Interviewer: The target is a Bacteroidota protein annotated "Polyketide cyclase / dehydrase and lipid transport", or possibly one domain of it.

Target sequence: MGPTYYDMKKQISTSIRIETSPKVIWDILIDFNAYPEWNPFIRSISGKLTLGAKLKVALMGMNFKPQIMELIPNKSFIWLGHLGMKGLFDGEHKFHVIDNGDGSSTFEQSERFSGILVRLFSSSLDKNTKNGFIEMNEKLKLRAEHRSLSNDK

Starting minibinder: SKEEKEDMKKLKLLVKYIKIFSKKIQKMEKNGDDKDDIELMKSDMRFLIRAANKIMKKHPKNKLVKIYKKQIKEEAKKVLN

This is the structural model for those sequences.
Amino acid sequence: MGPTYYDMKKQISTSIRIETSPKVIWDILIDFNAYPEWNPFIRSISGKLTLGAKLKVALMGMNFKPQIMELIPNKSFIWLGHLGMKGLFDGEHKFHVIDNGDGSSTFEQSERFSGILVRLFSSSLDKNTKNGFIEMNEKLKLRAEHRSLSNDK
Amino acid sequence: SKEEKEDMKKLKLLVKYIKIFSKKIQKMEKNGDDKDDIELMKSDMRFLIRAANKIMKKHPKNKLVKIYKKQIKEEAKKVLN
Repeated sequence: MGPTYYDMKKQISTSIRIETSPKVIWDILIDFNAYPEWNPFIRSISGKLTLGAKLKVALMGMNFKPQIMELIPNKSFIWLGHLGMKGLFDGEHKFHVIDNGDGSSTFEQSERFSGILVRLFSSSLDKNTKNGFIEMNEKLKLRAEHRSLSNDK
Repeated sequence: SKEEKEDMKKLKLLVKYIKIFSKKIQKMEKNGDDKDDIELMKSDMRFLIRAANKIMKKHPKNKLVKIYKKQIKEEAKKVLN
């Protein structure tokens, strides 16, 4: 089969400027219990926030048990999951918080897809997943900046 | 058409994995595997079925669609309520 039609790779990446420190953004990202309150894309996360731990993640009618692959406070949070069985439809999801050095941050959200079924969903991935990232990014910005205005809490 | 031919290739692949997931769910239930893991596999199977339904809706008169729709219903009946 080789690196052919069925071994497609696809990456979706978004970014947004948020007028607050990385810590404010990070604290929202790791507060899993609050996700249903603000996140229209990732409806729930549960599990231990520990490198190598498996989480339970629900987004838009799908459920995953991804493994935390990277966890760098105030900077980077990466997980790797799959649909059904490994190699069929795999996703590496990354949250990346960049300190702009002026009191603001840039939040990047990306997913790298690979596997046999990626080509089947290529059009849907471009539209539905990217829009989901954008909606989440805007809600994260709103929540983070609101907390910043509330002065530290 | 070219789009219809491509869609039938996609549908064939989806039905293949729907059957594989159905078989795996049956084994997991027989083995008494973790309930959360079984529900996750069912959720993944439902996602594949939704994807197949979107394709079948585009080509309602295609003879292969008729066959695959029956096969999907049979597999869903076995493991998805």

Designer: Every structure and every effect on binding here is a computer prediction, not a measurement.

Interviewer: Is p.Phe47Ile in the binder worth making?

Designer: Probably not; binding is predicted to fall sharply. Phe47, on the binder's second helix, lies against the target's Met62, Leu83 and Phe121. With isoleucine, no reliable binding arrangement emerges. The shorter, branched side chain may be unable to span that hydrophobic patch.

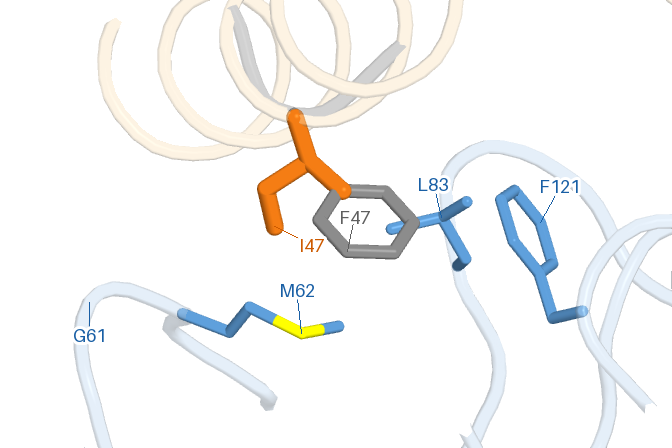
p.Phe47Ile overlaid on the earlier pose, with the old side chain gray, the new one orange, and target Met62, Leu83 and Phe121 blue. Each close-up shows one of several predicted models, with close polar atoms joined by dashes; a bond that most other predictions lack is treated as absent in the text.

Interviewer: Briefly, p.Asp37Glu/p.Leu40Thr and binding?

Designer: A large predicted loss. On helix 2, Asp37 forms a salt bridge with target Lys65, while Leu40 rests against target Asn63 and Lys65. Glutamate lengthens the acid and threonine offers less hydrophobic surface, but the variant's placement is uncertain and neither substitution can be singled out.

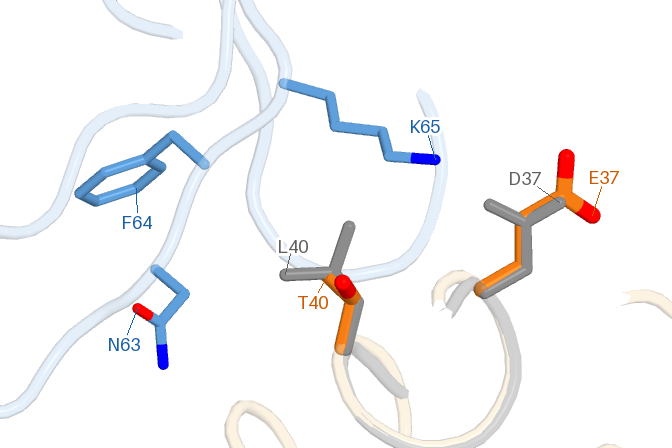
p.Asp37Glu/p.Leu40Thr overlaid on the earlier pose, beside target Asn63, Phe64 and Lys65.

Interviewer: After p.Tyr17Asn/p.Asp44Gly, does binding go down?

Designer: No, it is predicted to stay about level. Tyr17, on helix 1, leans on target Leu88, which asparagine only grazes. Asp44 touches target Leu83 and hydrogen-bonds to the Gly84 backbone, a bond glycine loses. New contacts may compensate, including binder Met41 with target Met85 and binder Leu48 with target Leu83. The starting design stays.

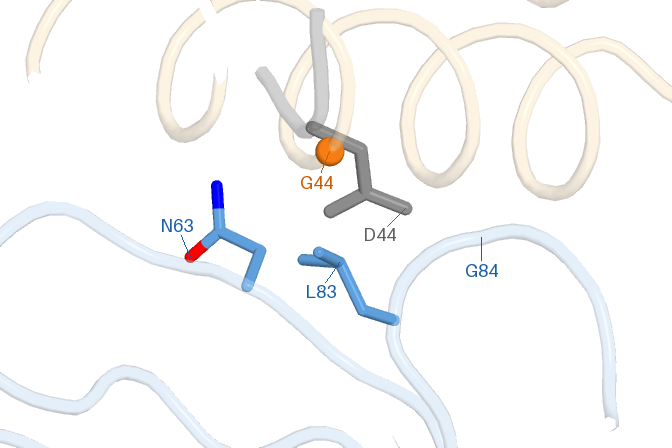
p.Asp44Gly beside target Asn63, Leu83 and Gly84.

Interviewer: Would p.Ser43Gln be worthwhile?

Designer: Probably, yes. A gain in binding is predicted. Ser43, on helix 2, hydrogen-bonds to target Asn63. Glutamine bonds to that residue's backbone and packs against both it and target Met62, so its extra reach seems useful. Binder Ile20 also meets target Met85, and binder Phe21 meets target Leu83. This becomes the best design so far.

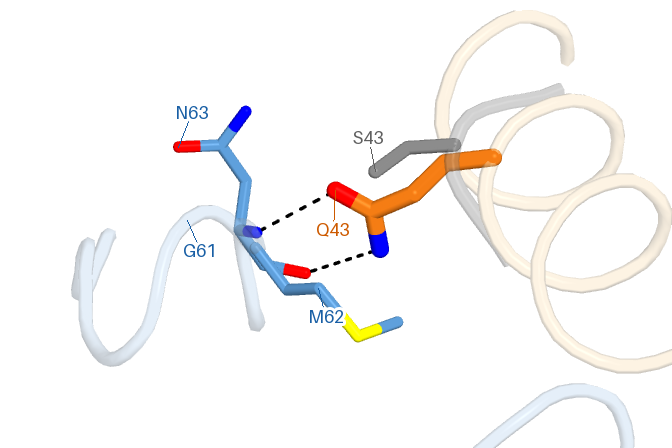
p.Ser43Gln beside target Gly61, Met62 and Asn63.

Interviewer: On that background, what does p.Tyr17Phe/p.Asp44Met do?

Designer: It severely impairs predicted binding, leaving no dependable pose. The binder's ring beside target Leu88 loses its hydroxyl, and methionine cannot reproduce Asp44's hydrogen bond to target Gly84. Losing that bond is tolerated in the glycine variant, though, so it is not a sufficient explanation.

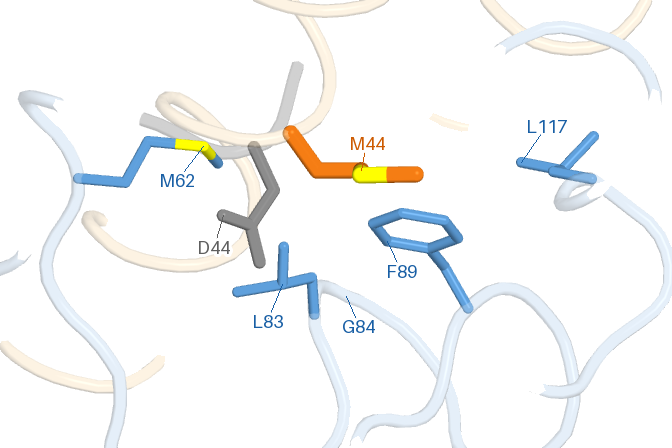
p.Asp44Met among target Met62, Leu83, Gly84 and Phe89.

Interviewer: Does binding drop with p.Asp37Ser/p.Phe47Ile?

Designer: Yes, it is predicted to drop. Serine gives up the salt bridge to target Lys65, and the binder sits differently, with Ile47 against target Tyr5 and Ile116, away from the patch Phe47 covers. Together, the substitutions may remove anchors for the original arrangement.

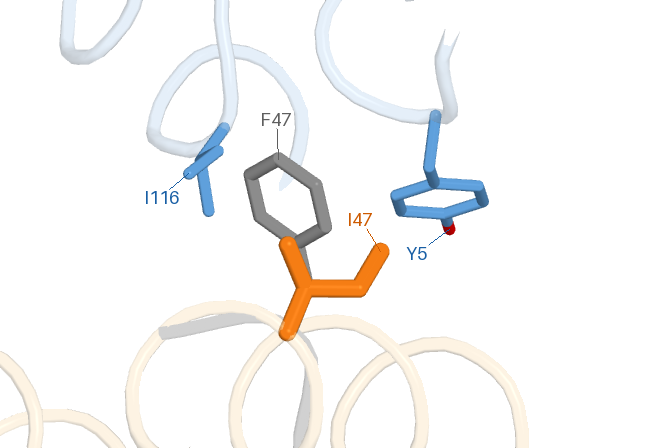
p.Phe47Ile near target Tyr5 and Ile116, with the old binder overlaid on the new pose.

Interviewer: Is there a case for p.Lys10Val/p.Asp36Tyr?

Designer: Not for binding; little change is expected. Tyr36 replaces a salt bridge to target Lys56 with packing against Lys56 and Lys65. The pose shifts, and binder position 10 moves from target Leu120 to Tyr6. Other contacts come and go, apparently balancing out, and neither substitution is kept.

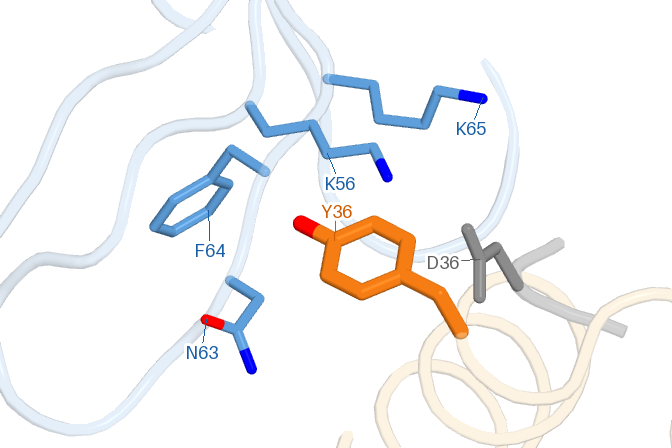
p.Asp36Tyr beside target Lys56, Asn63 and Lys65.

Interviewer: In short, p.Gln43Leu and binding?

Designer: Much weaker in the prediction, with no trustworthy placement. Leucine might suit target Met62, but its side chain cannot make glutamine's hydrogen bond to the target's Asn63 backbone. That suggests this position needs a polar tip.

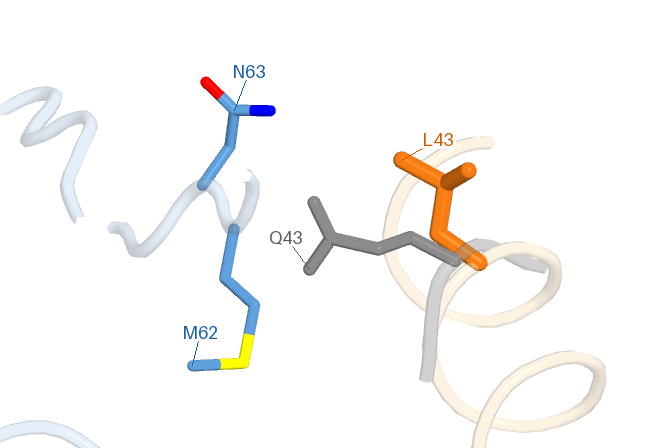
p.Gln43Leu beside target Met62 and Asn63.

Interviewer: Does p.Lys10Asp weaken binding?

Designer: No, predicted binding holds about steady. This helix 1 position still touches target Leu120, and reversing its charge adds a salt bridge to target Arg119. Binder Leu13 gains target Ile116, while binder Ile20 loses target Met85. The new charge pair brings no clear net benefit, so Lys10 stays.

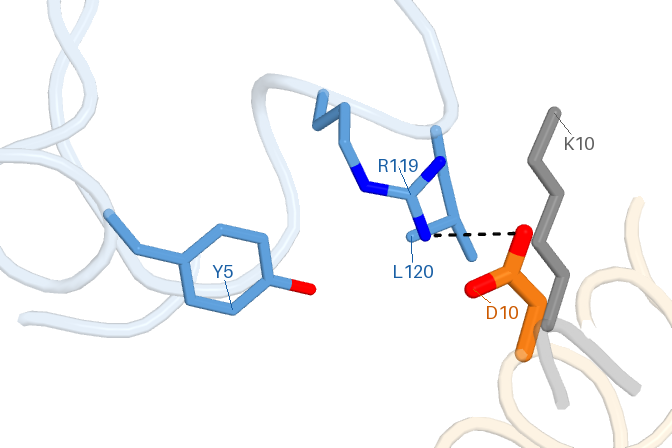
p.Lys10Asp beside target Tyr5, Arg119 and Leu120.

Interviewer: Is p.Leu40Trp worth a try?

Designer: Probably not; a steep fall in binding is predicted. Leu40 fits against target Asn63 and Lys65, whereas the tryptophan variant has no convincing docked position. Its large ring may be too bulky there.

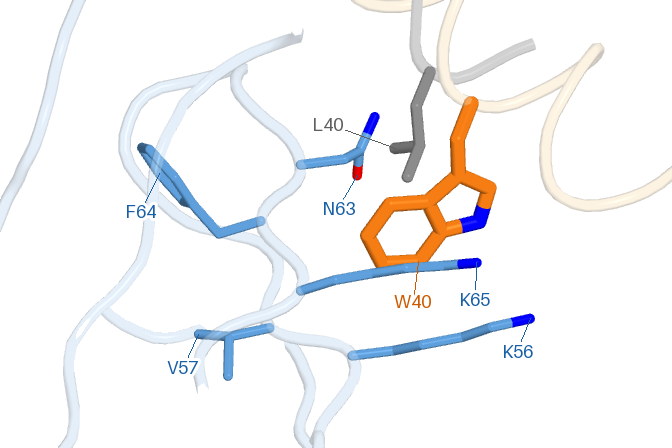
p.Leu40Trp near target Lys56, Asn63, Phe64 and Lys65.

Interviewer: And the effect of p.Phe21Trp/p.Asp37Asn?

Designer: Modelled binding suffers greatly, and the pose becomes uncertain. Phe21, on helix 1, nestles against target Leu83, Gly84, Met85 and Leu88. Tryptophan could crowd that loop, while asparagine removes the charge that pairs with target Lys65. Either or both could be responsible.

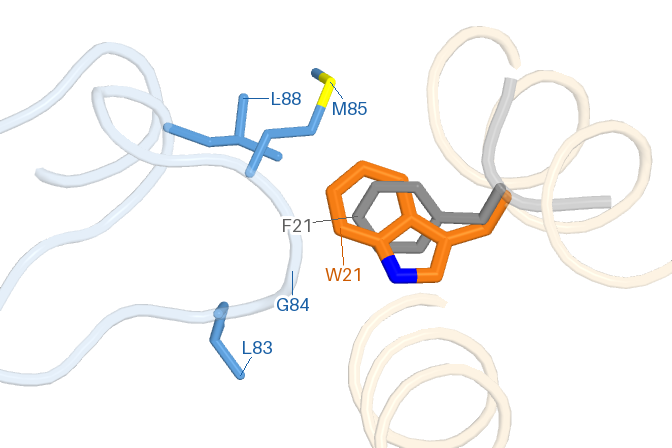
p.Phe21Trp beside target Leu83, Gly84, Met85 and Leu88.

Interviewer: After p.Met41Arg/p.Gln43His, is binding lower?

Designer: Yes, it is predicted to be far lower, without a reliable pose. Arginine puts a charge where binder Met41 touches target Gly84. Histidine is polar but less flexible than glutamine, and may miss the target's Asn63 backbone. Their effects cannot be separated.

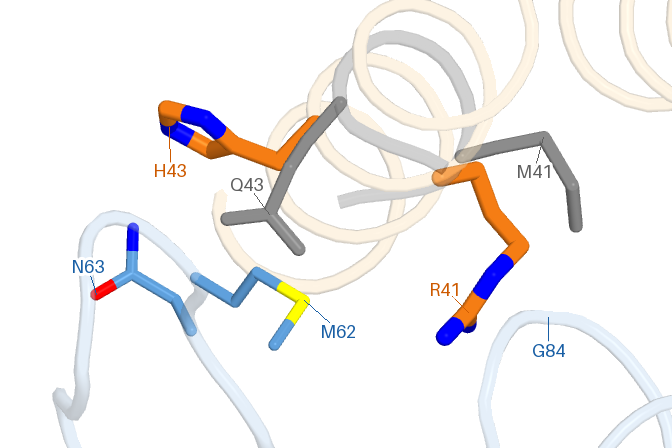
p.Met41Arg/p.Gln43His beside target Met62, Asn63 and Gly84.

Interviewer: Would p.Phe21Thr/p.Lys24Arg pay off?

Designer: Probably not; much weaker binding is expected. Phe21 covers the target loop around Met85, and Lys24 touches that methionine too. Neither replacement keeps a lasting contact. Binder Asp34 gains a salt bridge to target Lys65, apparently too little to offset the lost packing.

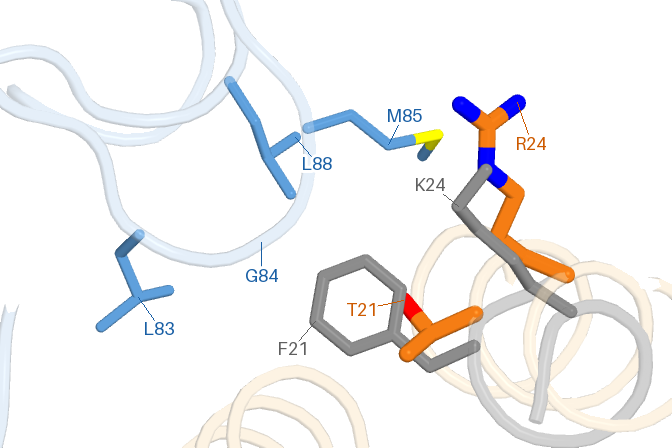
p.Phe21Thr/p.Lys24Arg with target Leu83, Gly84, Met85 and Leu88.

Interviewer: Briefly, p.Asp44Ile/p.Phe47Lys?

Designer: It badly impairs predicted binding, and the binder cannot be placed with confidence. Isoleucine cannot supply the side-chain hydrogen bond to target Gly84, and lysine brings a charge to where a ring meets target Met62, Leu83 and Phe121. Both are plausible costs.

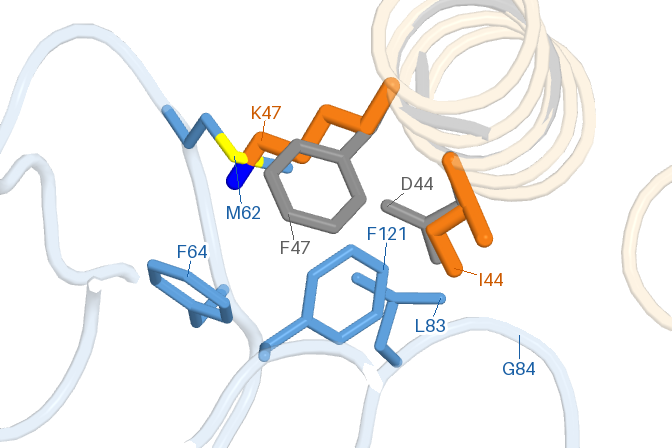
p.Asp44Ile/p.Phe47Lys overlaid on the earlier pose, near target Met62, Leu83, Gly84 and Phe121.

Interviewer: Does binding decline with p.Gln43Asn/p.Asp44Gly?

Designer: Yes, a decline is predicted. Asn43 only brushes target Asn63, and Gly44 hardly reaches target Leu83. Both hydrogen bonds to the target backbone disappear, presumably for lack of reach. Added packing elsewhere, on target Phe64, Leu83 and Phe89, does not seem to make up for them.

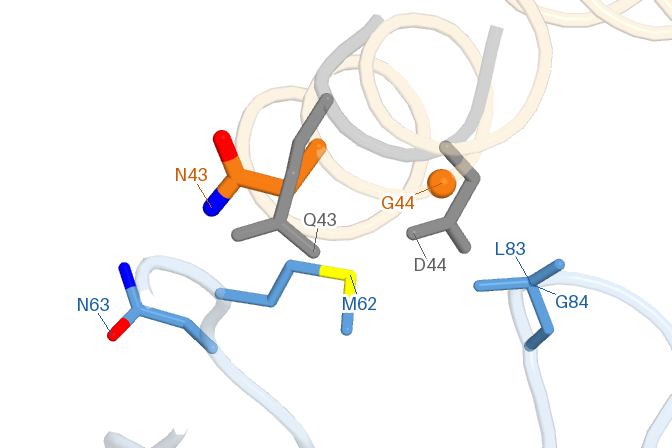
p.Gln43Asn/p.Asp44Gly beside target Met62, Asn63, Leu83 and Gly84.

Interviewer: What about p.Phe47Trp? Worth it?

Designer: Probably not; predicted binding falls a long way. Tryptophan keeps target Met62, Leu83 and Phe121 and adds Phe89, while binder Gln43 gains a hydrogen bond to target Asn63. These contacts do not explain the loss; touching more residues need not mean a better fit.

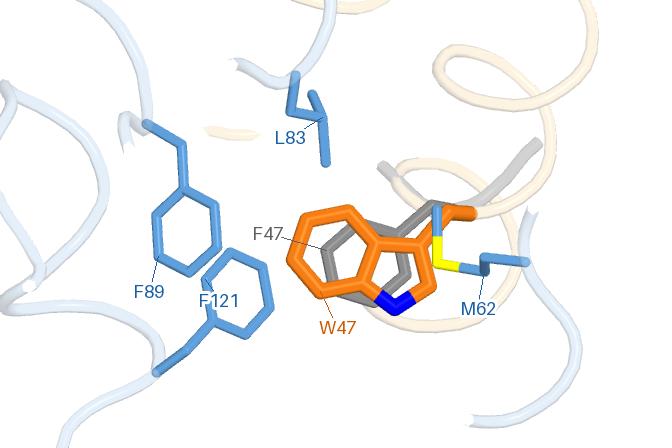
p.Phe47Trp among target Met62, Leu83, Phe89 and Phe121.

Interviewer: How does p.Glu39Ala/p.Asp44His affect binding?

Designer: It improves predicted binding. His44 keeps aspartate's contacts with target Leu83 and Gly84, adds packing on Met62 and Phe64, and hydrogen-bonds to the backbones of both Asn63 and Gly84. Binder Gln43 gains another bond to target Asn63, though binder Phe21 loses target Leu83.

Bridging two stretches of the target is a plausible benefit. Position 39 makes no lasting contact either way, but removing its charge could matter too. Both substitutions join Gln43 in the best design so far.

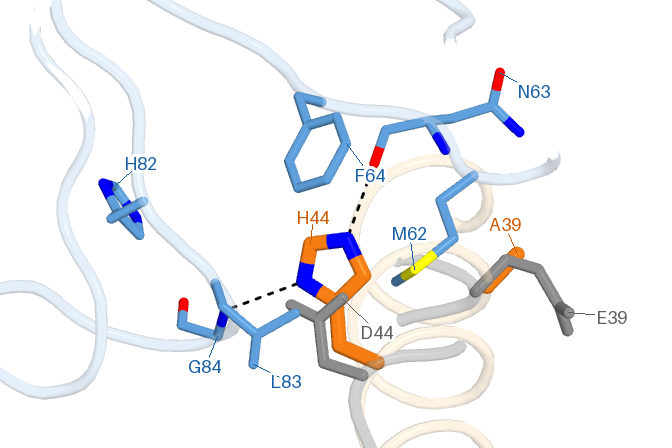
p.Glu39Ala/p.Asp44His with target Met62, Asn63, Phe64, Leu83 and Gly84.

Interviewer: From there, does p.Leu13Arg/p.Ala51Leu reduce binding?

Designer: Yes, a reduction is predicted. Leu13, on helix 1, sits against target Ile116 and Leu117, which arginine only skims, perhaps because its charge suits them poorly. Leu51 touches target Phe121 just as alanine does. Despite some added packing elsewhere, the pair is not kept.

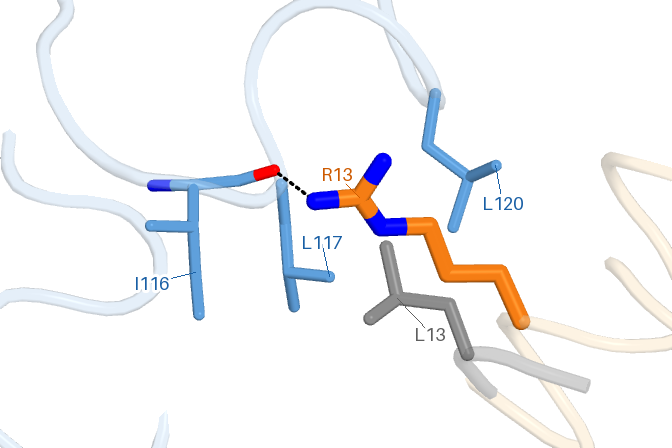
p.Leu13Arg beside target Ile116, Leu117 and Leu120.

Interviewer: Is p.Lys10Asp/p.Tyr17Val worth making?

Designer: Probably, yes; stronger binding is predicted. Asp10 retains target Leu120 and pairs with Arg119. The smaller Val17 keeps target Leu88 and trades Ile116 for Leu117, while binder Leu48 gains target Leu83 and Phe121, possibly reflecting a closer fit. Since p.Lys10Asp alone is neutral on the earlier background, the gain may depend on valine or on the combination. Both are kept.

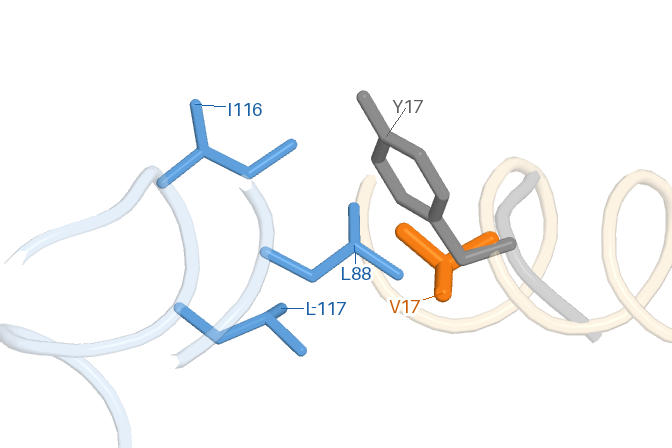
p.Tyr17Val beside target Leu88, Ile116 and Leu117.

Interviewer: Which design comes out best overall?

Designer: The one carrying p.Lys10Asp/p.Tyr17Val/p.Glu39Ala/p.Ser43Gln/p.Asp44His. It is predicted to bind far better than the starting design, with a confidently modelled interface.

Final sequence: SKEEKEDMKDLKLLVKVIKIFSKKIQKMEKNGDDKDDIALMKQHMRFLIRAANKIMKKHPKNKLVKIYKKQIKEEAKKVLN

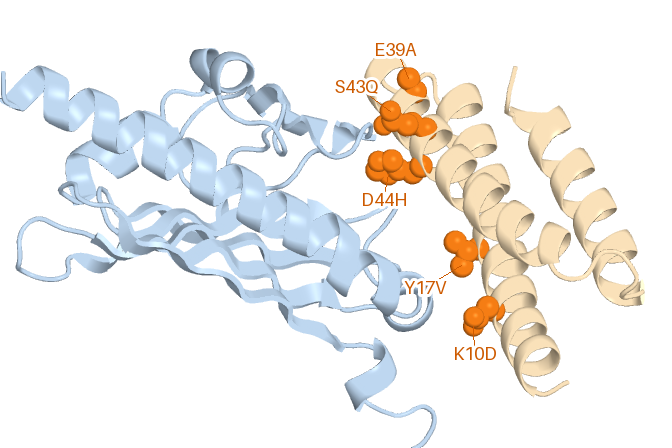
The final complex, with the target pale blue, the binder pale orange, and side chains that differ from the start as orange spheres.

Interviewer: What does this target want from a binder?

Designer: The predictions favor hydrophobic packing combined with hydrogen bonds to the target's backbone. On binder helix 2, that means phenylalanine at 47 against target Met62, Leu83 and Phe121, supported by Leu48. Glutamine at 43 supplies a long polar side chain for target Asn63, and histidine at 44 bridges target Asn63 and Gly84. The favored design also keeps a medium-sized leucine at 40, and acids at 36 and 37 facing target Lys56 and Lys65.

On helix 1, it has Phe21 against the target loop around Met85, hydrophobic Leu13 and compact Val17 against target Leu117, and Asp10 opposite target Arg119, although the support for these comes from paired substitutions.

The clearest things to avoid, according to the predictions, are isoleucine or tryptophan at 47, tryptophan at 40 and leucine at 43. Paired substitutions also caution against methionine or isoleucine at 44, resizing Phe21, and putting positive charges at the binder's hydrophobic positions 13, 41 and 47.